Side-chain swaps in a nanobody against a bacterial WXXGXW repeat protein

The binder covers a surface of the bacterial BcpO-related WXXGXW repeat protein formed by tryptophan-rich strands and their neighboring loops. Exposed backbone, an arginine and a glutamine offer polar partners among the aromatic rings and valines.

Target sequence: MNPKRLHTALAGALLSLTLLSPAAEAARVVVKIGPPAARVEVRAGAPSPRHVWVGGYWRWDGRAHVWVAGGWQLPPRHRAVWVEGHWKKVRGGWTWVPGHWR

Starting nanobody: QVQLQESGGGLVQPGGSLRLSCTASESIFSFFAMGWYRQISGKERELVARITIANNITDYSDSVKGRFTITRDNTKNTVYLQMNSLKRGDTAVYYCNAENAGYPGQGDIWGQGTQVTVSS

Here is the predicted structure of the unmutated complex.
Amino acid sequence: MNPKRLHTALAGALLSLTLLSPAAEAARVVVKIGPPAARVEVRAGAPSPRHVWVGGYWRWDGRAHVWVAGGWQLPPRHRAVWVEGHWKKVRGGWTWVPGHWR
Amino acid sequence: QVQLQESGGGLVQPGGSLRLSCTASESIFSFFAMGWYRQISGKERELVARITIANNITDYSDSVKGRFTITRDNTKNTVYLQMNSLKRGDTAVYYCNAENAGYPGQGDIWGQGTQVTVSS
């Protein structure tokens, strides 16, 4: 490691160091306003026995949380189980963790 | 890095059909919506067709309603644009687009575009 991994570098190392970390983290979106309580949804009947309900969620549109209604989906694989997305509390606010098929 | 790969463009005569495909490099369930925009030479990029991922709500520009259909295949993380009754005015570069699910802060993801040319 160079004597000062910093900005000499030469540079180096720094490249990475001086402001890099904050900049890299800034590319990650964090919403300061947490989501409202999830809405209870009335589900229309499934189009077929193979359809799985994908629940609605609050989406941040840049200014407010907007409800995105859920719907019936065909799973991408036999016996796949839907894991709902959720807002995760993190430093500085909230980040969206998308749902996925397990 | 999420990528969108388009295919299916080409040259076709008026009245003909083409099907565009757009495959995402990760689960489409990470997106709020996927769709197609086009850029006609000399004009700004415009919406063609869009489908929301959670609940399959479709939206079409008036100029393509009844002729174009957007569909999806969850097993392939792919959306399709079936383009029927093509007209010379449909000649454009068609771009696949994906919008992030929880928030738009990461920006939209765009494909590189595929040329559709309608000419006799």
């Amino acid at each position: 490691m160079n004597p000062k991994r910093l900005h000499t570098a030469l540079a180096g190392a720094l490249l990475s160091l001086t402001l890099l970390s904050p900049a890299a983290e800034a590319a990650r979106v964090v919403v300061k306003i947490g989501p409202p309580a999830a809405r209870v949804e009335v589900r229309a009947g499934a189009p077929s026995p193979r359809h799985v309900w994908v629940g609605g969620y609050w989406r941040w549109d840049g200014r407010a949380h907007v409800w995105v209604a859920g719907g019936w989906q065909l799973p991408p694989r036999h016996r796949a189980v839907w894991v709902e997305g959720h807002w995760k509390k993190v430093r500085g606010g909230w980040t969206w963790v998308p749902g996925h098929w397990r | 890095q999420v990528q969108l790969q388009e295919s299916g463009g080409g040259l076709v005569q008026p009245g003909g059909s083409l099907r565009l495909s757009c495959t995402a490099s990760e689960s489409i369930f990470s997106f709020f919506a996927m769709g197609w925009y086009r850029q006609i030479s000399g004009k700004e990029r415009e919406l063609v067709a869009r489908i929301t991922i959670a609940n399959n709500i479709t939206d079409y520009s008036d100029s393509v309603k009844g002729r174009f259909t957007i569909t999806r295949d969850n097993t392939k993380n792919t959306v399709y644009l079936q383009m029927n009754s093509l007209k010379r005015g449909d000649t454009a570069v068609y771009y696949c687009n994906a919008e992030n699910a929880g928030y738009p802060g990461q920006g939209d993801i765009w494909g590189q575009g595929t040329q559709v040319t309608v000419s006799s």

Each effect rests on a model's assessment of the interface, so structures and outcomes alike are computed, not measured. Numbering runs sequentially along each chain and follows no antibody scheme. Each round alters the parent sequence, the best design so far, and its swaps are kept only if they improve on it.

Following F29→I/I53→G in round 1, the binder is predicted to bind far less tightly. In the parent, F29 of CDR1 lies against target Q73, W82 and W101, and the backbone of I53 in CDR2 hydrogen bonds to target Q73. The variant has no reliable placement on the target. Losing the ring or loosening CDR2 with glycine could each be responsible.

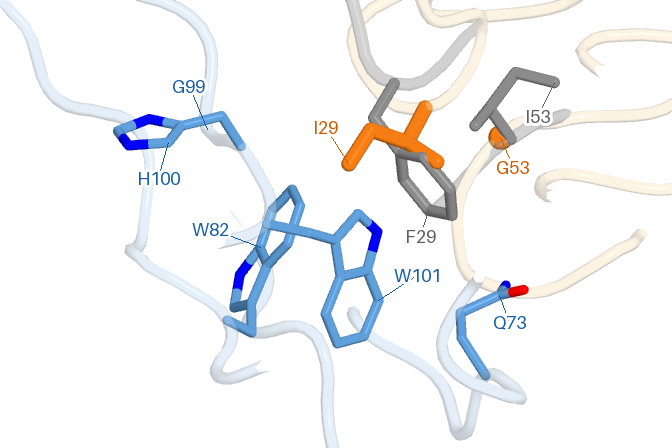
F29→I/I53→G overlaid on the parent pose near target Q73, W82 and W101, with old side chains gray, new ones orange and target residues blue. In every panel, a dashed line is a polar contact in that particular model; the text counts only contacts that most of the models share.

In round 2, N56→Q/A101→G probably impairs binding severely, as the model cannot dock the variant with confidence. Binder N56 only grazes target W72 and Q73, whereas A101 in CDR3 rests on target W96 and bonds to R59 through its backbone. Glycine removes a methyl group and adds flexibility, making it the likelier, though unproven, cause.

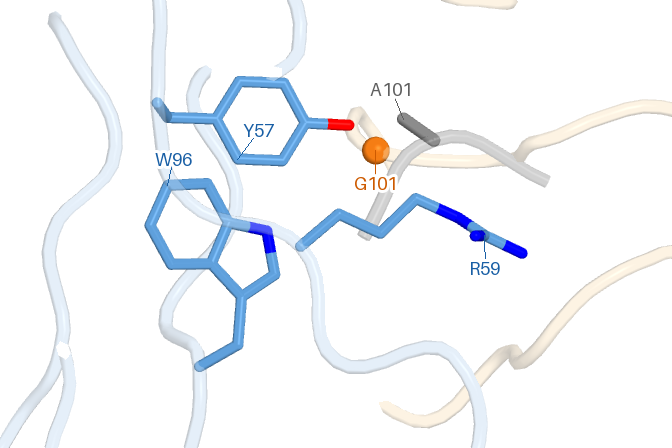
A101→G with target Y57, R59 and W96.

With F32→N/A54→S in place in round 3, predicted binding falls steeply. F32 in CDR1 covers target R59 and V68, and the backbone of A54 in CDR2 bonds to target G71 and Q73. No dependable complex emerges. Both swaps replace nonpolar side chains with polar ones, which may be costly to bury here.

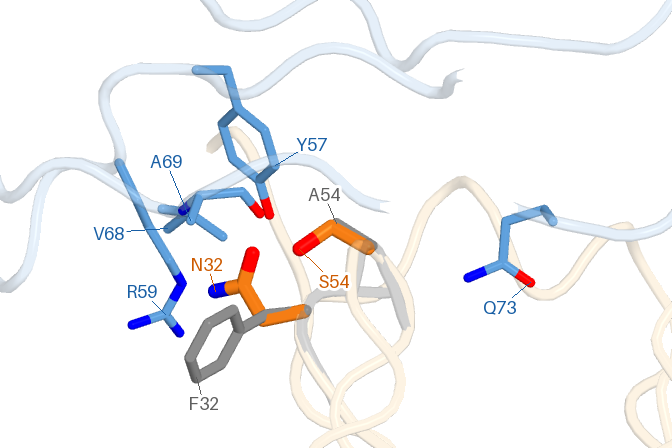
F32→N/A54→S overlaid on the parent pose, with target Y57, R59, V68, A69 and Q73.

Per the model, G102→M/P104→I in round 4 probably enhances recognition of the target. Binder G102 offers only a backbone bond to target W60. Methionine keeps it and reaches target V29, V31, W87, T95 and W96, a largely hydrophobic cluster suited to a flexible nonpolar chain. Isoleucine retains proline's contacts with target W60 and D61 and adds R59 and V66. Unlike proline it has a backbone NH, and it forms another backbone bond with W60. These gains appear to outweigh the lost salt bridge between binder E99 and target R59, and the pair enters the parent sequence.

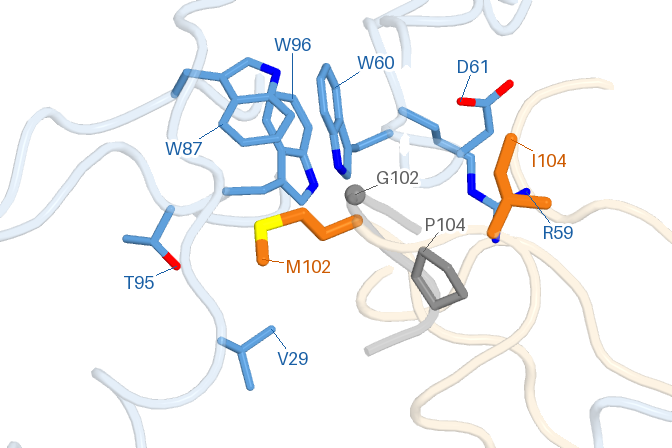
G102→M/P104→I with target V29, R59, W60, D61, W87, T95 and W96.

If I53→F/I104→Q were made, as in round 5, predicted binding would be badly compromised. Binder I53 bonds to target Q73 through its backbone, and I104 lies along target R59, W60, D61 and V66. The variant's position is uncertain. Glutamine may suit that packing poorly, or the ring may disturb CDR2.

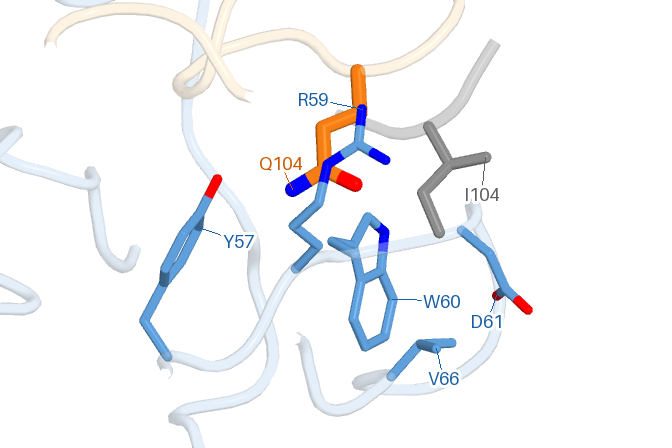
I104→Q overlaid on the parent pose, with target Y57, R59, W60, D61 and V66.

Applied in round 6, F32→Y/M102→Y is predicted to be roughly neutral for binding. Y32 covers target R59 and V68 as phenylalanine does. Y102 keeps target V29, W87, W96 and the W60 backbone bond but gives up V31 and T95. The binder's E99 salt bridge returns while its Y103 loses a backbone bond to target R59, among other small shifts. Both sites seem to accept tyrosine, but the parent is retained.

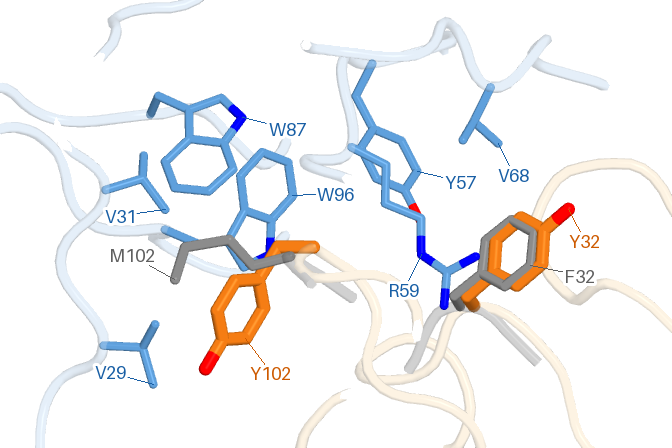
F32→Y/M102→Y with target V29, V31, Y57, R59, V68, W87 and W96.

Following A101→V/Y103→T in round 7, the binder is expected to hold the target much less tightly. V101 packs against target Y57 and W96 but loses alanine's backbone bond to Y57. Binder Y103 contacts target V29, V31 and W60 and bonds to V30 and R59, whereas threonine makes only a backbone bond to W60. Binder M102 and I104 both lose their own bonds to W60, suggesting that CDR3 has slipped along the target strand.

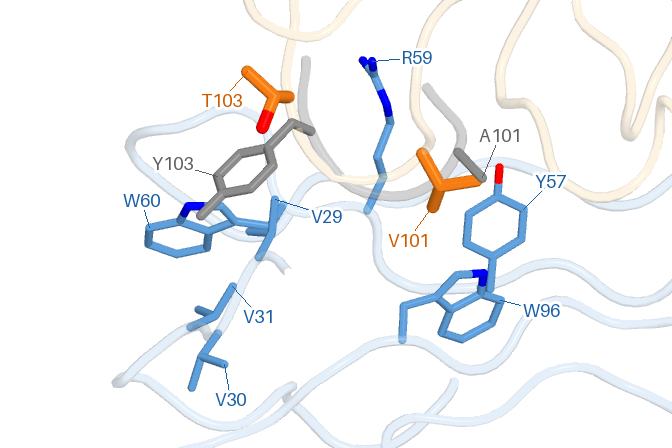
A101→V/Y103→T with target V29, V30, V31, Y57, R59, W60 and W96.

In round 8, S30→I/A54→S probably weakens binding greatly, and the model finds no convincing complex. Binder S30 sits against target P98, where isoleucine may be too bulky. Serine could in principle keep the backbone bonds of binder A54 to target G71 and Q73, so those contacts do not explain the result.

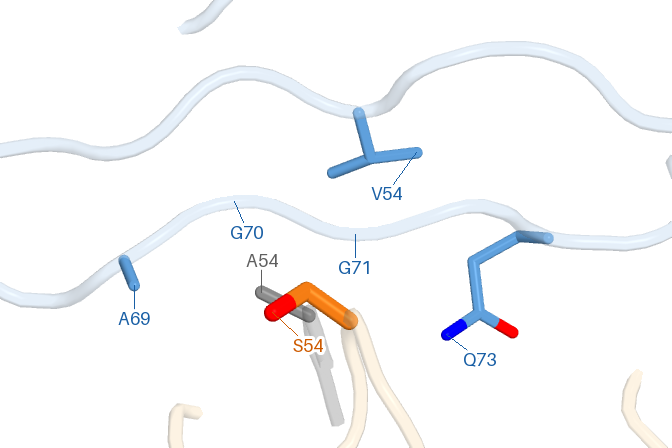
A54→S overlaid on the parent pose, with target V54, A69, G70, G71 and Q73.

With N56→G/I104→P in round 9, computed binding drops sharply and the docking becomes unreliable. Binder N56 has little target contact to lose, although glycine may loosen CDR2. Proline removes the NH that I104 can offer to target W60. The starting design docks with proline here, however, so that loss is an incomplete explanation.

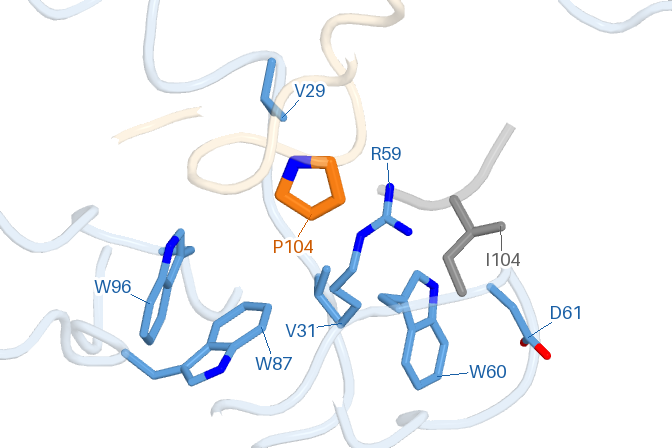
I104→P overlaid on the parent pose, with target V29, V31, R59, W60, D61, W87 and W96.

According to the model, F29→S/I104→P in round 10 probably impairs recognition severely, leaving no trustworthy pose. Serine cannot fill the space binder F29 occupies against target Q73, W82 and W101, and proline again limits backbone pairing with target W60. Together with round 1, this suggests a need for the ring at binder position 29, though neither round isolates it.

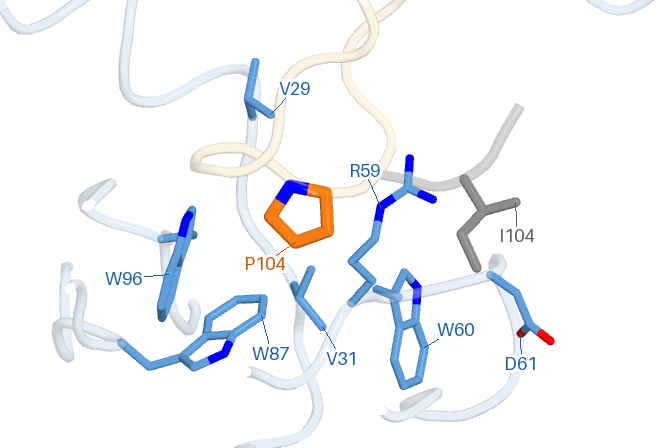
I104→P overlaid on the parent pose beside target V29, V31, R59, W60, D61, W87 and W96.

Were A54→S/A101→W made, as in round 11, predicted binding would be heavily compromised. Both binder alanines lie close enough to the target for backbone bonds, A54 to G71 and Q73 and A101 to Y57 and R59. The variant does not settle convincingly. Tryptophan may be too large for position 101, but every variant carrying S54 so far has fared this way.

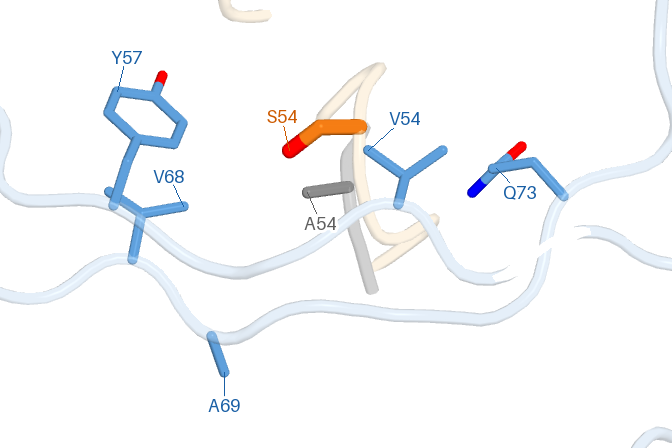
A54→S with target V54, Y57, V68, A69 and Q73.

In round 12, F32→R/Y103→S is predicted to be strongly detrimental to binding, with no well-defined complex. Arginine puts a positive charge where binder F32 meets the positive target R59. Serine removes the ring that binder Y103 lays against target V29, V31 and W60. Repulsion and lost packing may both contribute.

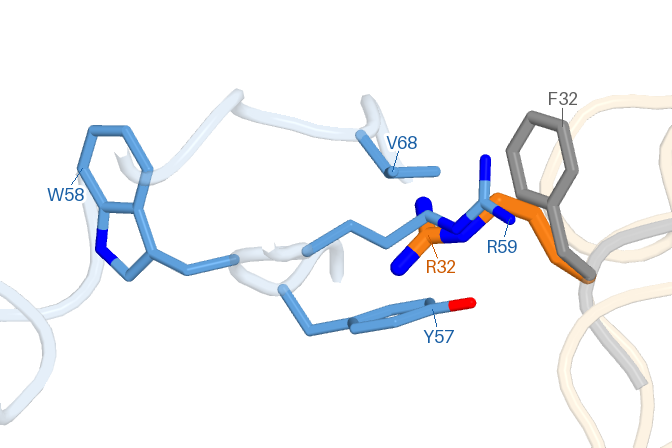
F32→R overlaid on the parent pose, with target Y57, W58, R59 and V68.

Following A54→Y/Y103→V in round 13, the binder is predicted to bind more tightly. Y54 preserves the backbone bonds to target G71 and Q73, and its ring reaches target V54, G55, Y57 and W82, a patch that alanine leaves uncovered. V103 gives up target V30 and V31 but keeps V29, W60 and the backbone bond to R59. The binder's E99 salt bridge returns, while packing against target P76 and V66 diminishes. The new aromatic contacts are a plausible, though not isolated, source of the gain. Both swaps join the parent sequence.

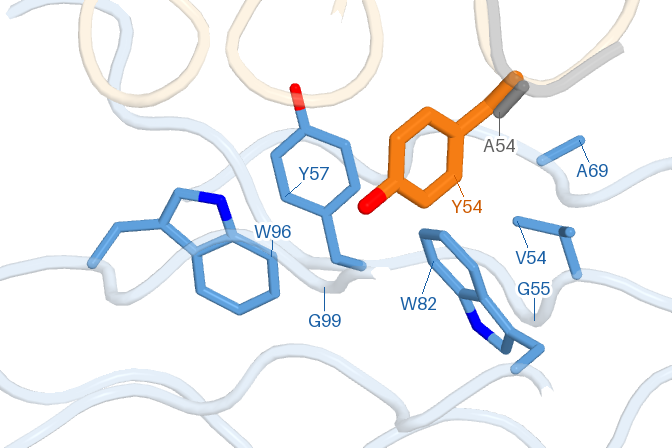
A54→Y with target V54, G55, Y57, A69, W82, W96 and G99.

In round 14, F32→V/Y54→M probably impairs binding, by the model's estimate. V32 still touches target R59 and V68, while M54 keeps its backbone bonds and target V54 and Y57 but misses G55 and W82. Binder R50 now sits near the like-charged target R59, and binder A101 and V103 lose their bonds to that arginine. The two rings may both supply surface and help hold the loops in place.

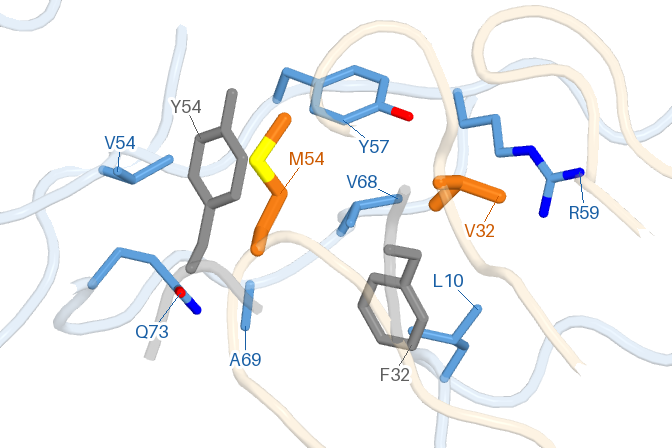
F32→V/Y54→M with target L10, V54, Y57, R59, V68, A69 and Q73.

With F29→Y/N55→L in place in round 15, expected binding falls. Y29 stays against target W82 and W101 and hydrogen bonds to Q73, but loses the parent's contact with target V54. Binder N55 bonds to the backbone of target A69, which leucine's side chain cannot do, and L55 merely brushes the surface. The bond from binder Y54 to target G71 and the E99 salt bridge also disappear, so the asparagine may brace CDR2.

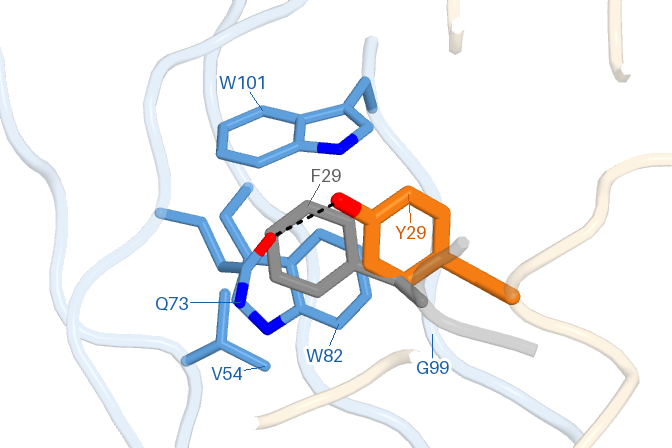
F29→Y with target V54, Q73, W82, G99 and W101.

Per the model, V103→Y/I104→P in round 16 probably impairs recognition of the target. Both are starting residues, yet Y103 now lies against target D61 and G62 and bonds to the W60 backbone, giving up valine's contacts with V29 and R59. P104 touches only target W60. Binder positions 102 and 104 lose their backbone bonds to W60, and the E99 salt bridge breaks, again suggesting a slipped CDR3.

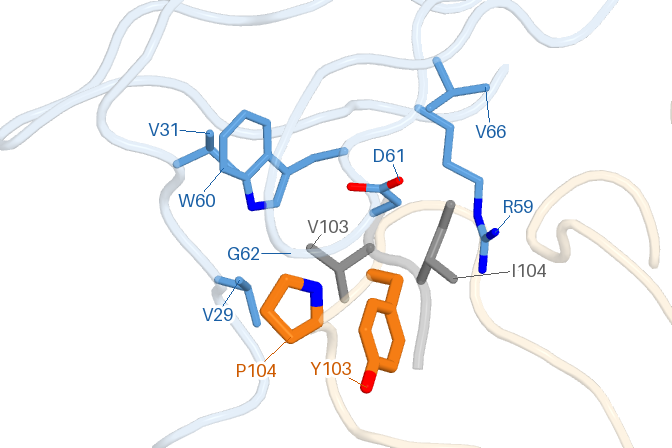
V103→Y/I104→P with target V29, V31, R59, W60, D61, G62 and V66.

If A101→V/V103→K were made, as in round 17, modelled binding would be severely compromised. The binder shifts, and neither new residue keeps a consistent contact, in place of the parent's contacts with target V29, Y57, R59 and W60. Binder M102 also loses target V31, T95 and its W60 bond. Valine may crowd position 101, as is possible in round 7, and charged lysine seems ill suited to the nonpolar site at 103.

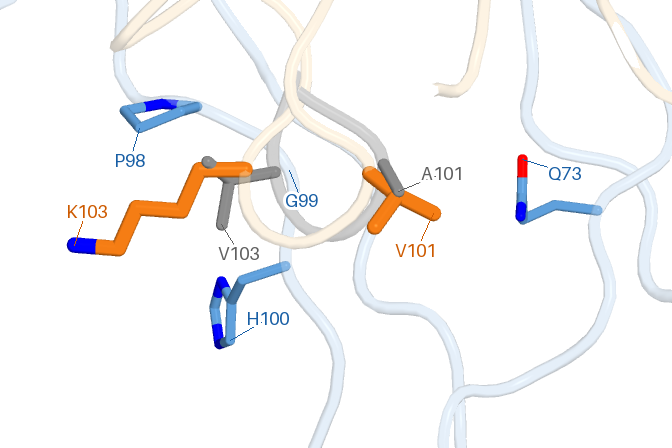
A101→V/V103→K, with the parent laid onto the new pose near target Q73, P98, G99 and H100.

Applied in round 18, N55→I/V103→W is predicted to be detrimental to binding. W103 trades target V29 for V31 while keeping W60 and the R59 bond. I55 rests on target G70 without asparagine's bond to A69. As in round 15, binder Y54 loses its bond to target G71 and the E99 salt bridge breaks, which points to the shared loss of N55 as a likely cause.

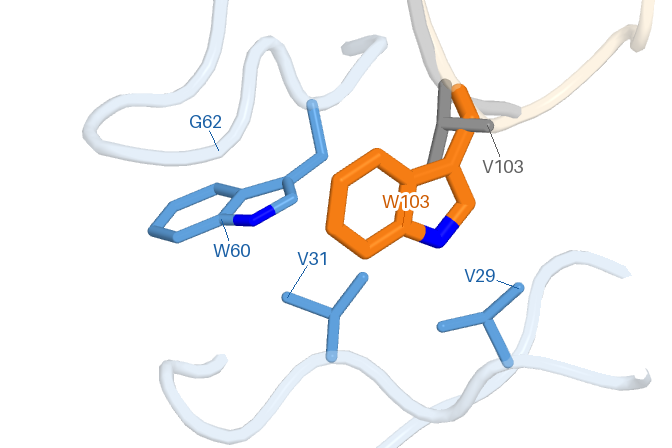
V103→W with target V29, V31, W60 and G62.

The best design is that of round 13, carrying A54→Y/G102→M/Y103→V/P104→I. It has a confidently modelled interface and is predicted to bind far better than the starting nanobody.

Final sequence: QVQLQESGGGLVQPGGSLRLSCTASESIFSFFAMGWYRQISGKERELVARITIYNNITDYSDSVKGRFTITRDNTKNTVYLQMNSLKRGDTAVYYCNAENAMVIGQGDIWGQGTQVTVSS

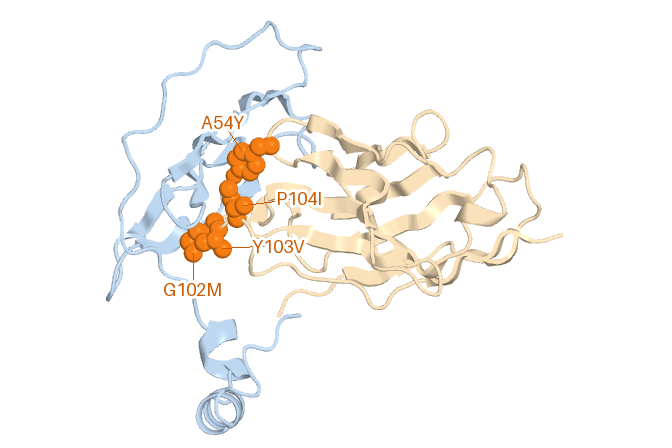
The final complex, with the target pale blue, the binder pale orange and side chains that differ from the start as orange spheres.

The predictions favor a binder that pairs with exposed target backbone and covers the adjoining hydrophobic patches. In CDR3, this means alanine at 101, methionine or perhaps tyrosine at 102, a nonpolar residue such as valine at 103 and isoleucine at 104, together holding target Y57, R59 and W60. In CDR2, they favor tyrosine at 54 against target Y57 and W82, with N55 bonding to target A69. CDR1 does best with aromatic rings at 29 and 32, while binder I53, R72 and N74 hydrogen bond to target Q73. Because all swaps come in pairs, single-site preferences remain inferences. On that basis, the predictions disfavor small or polar replacements for the CDR1 rings, serine at 54, nonpolar residues at 55, departures from alanine at 101, small polar residues or lysine at 103, proline or glutamine at 104, and positive charge near target R59.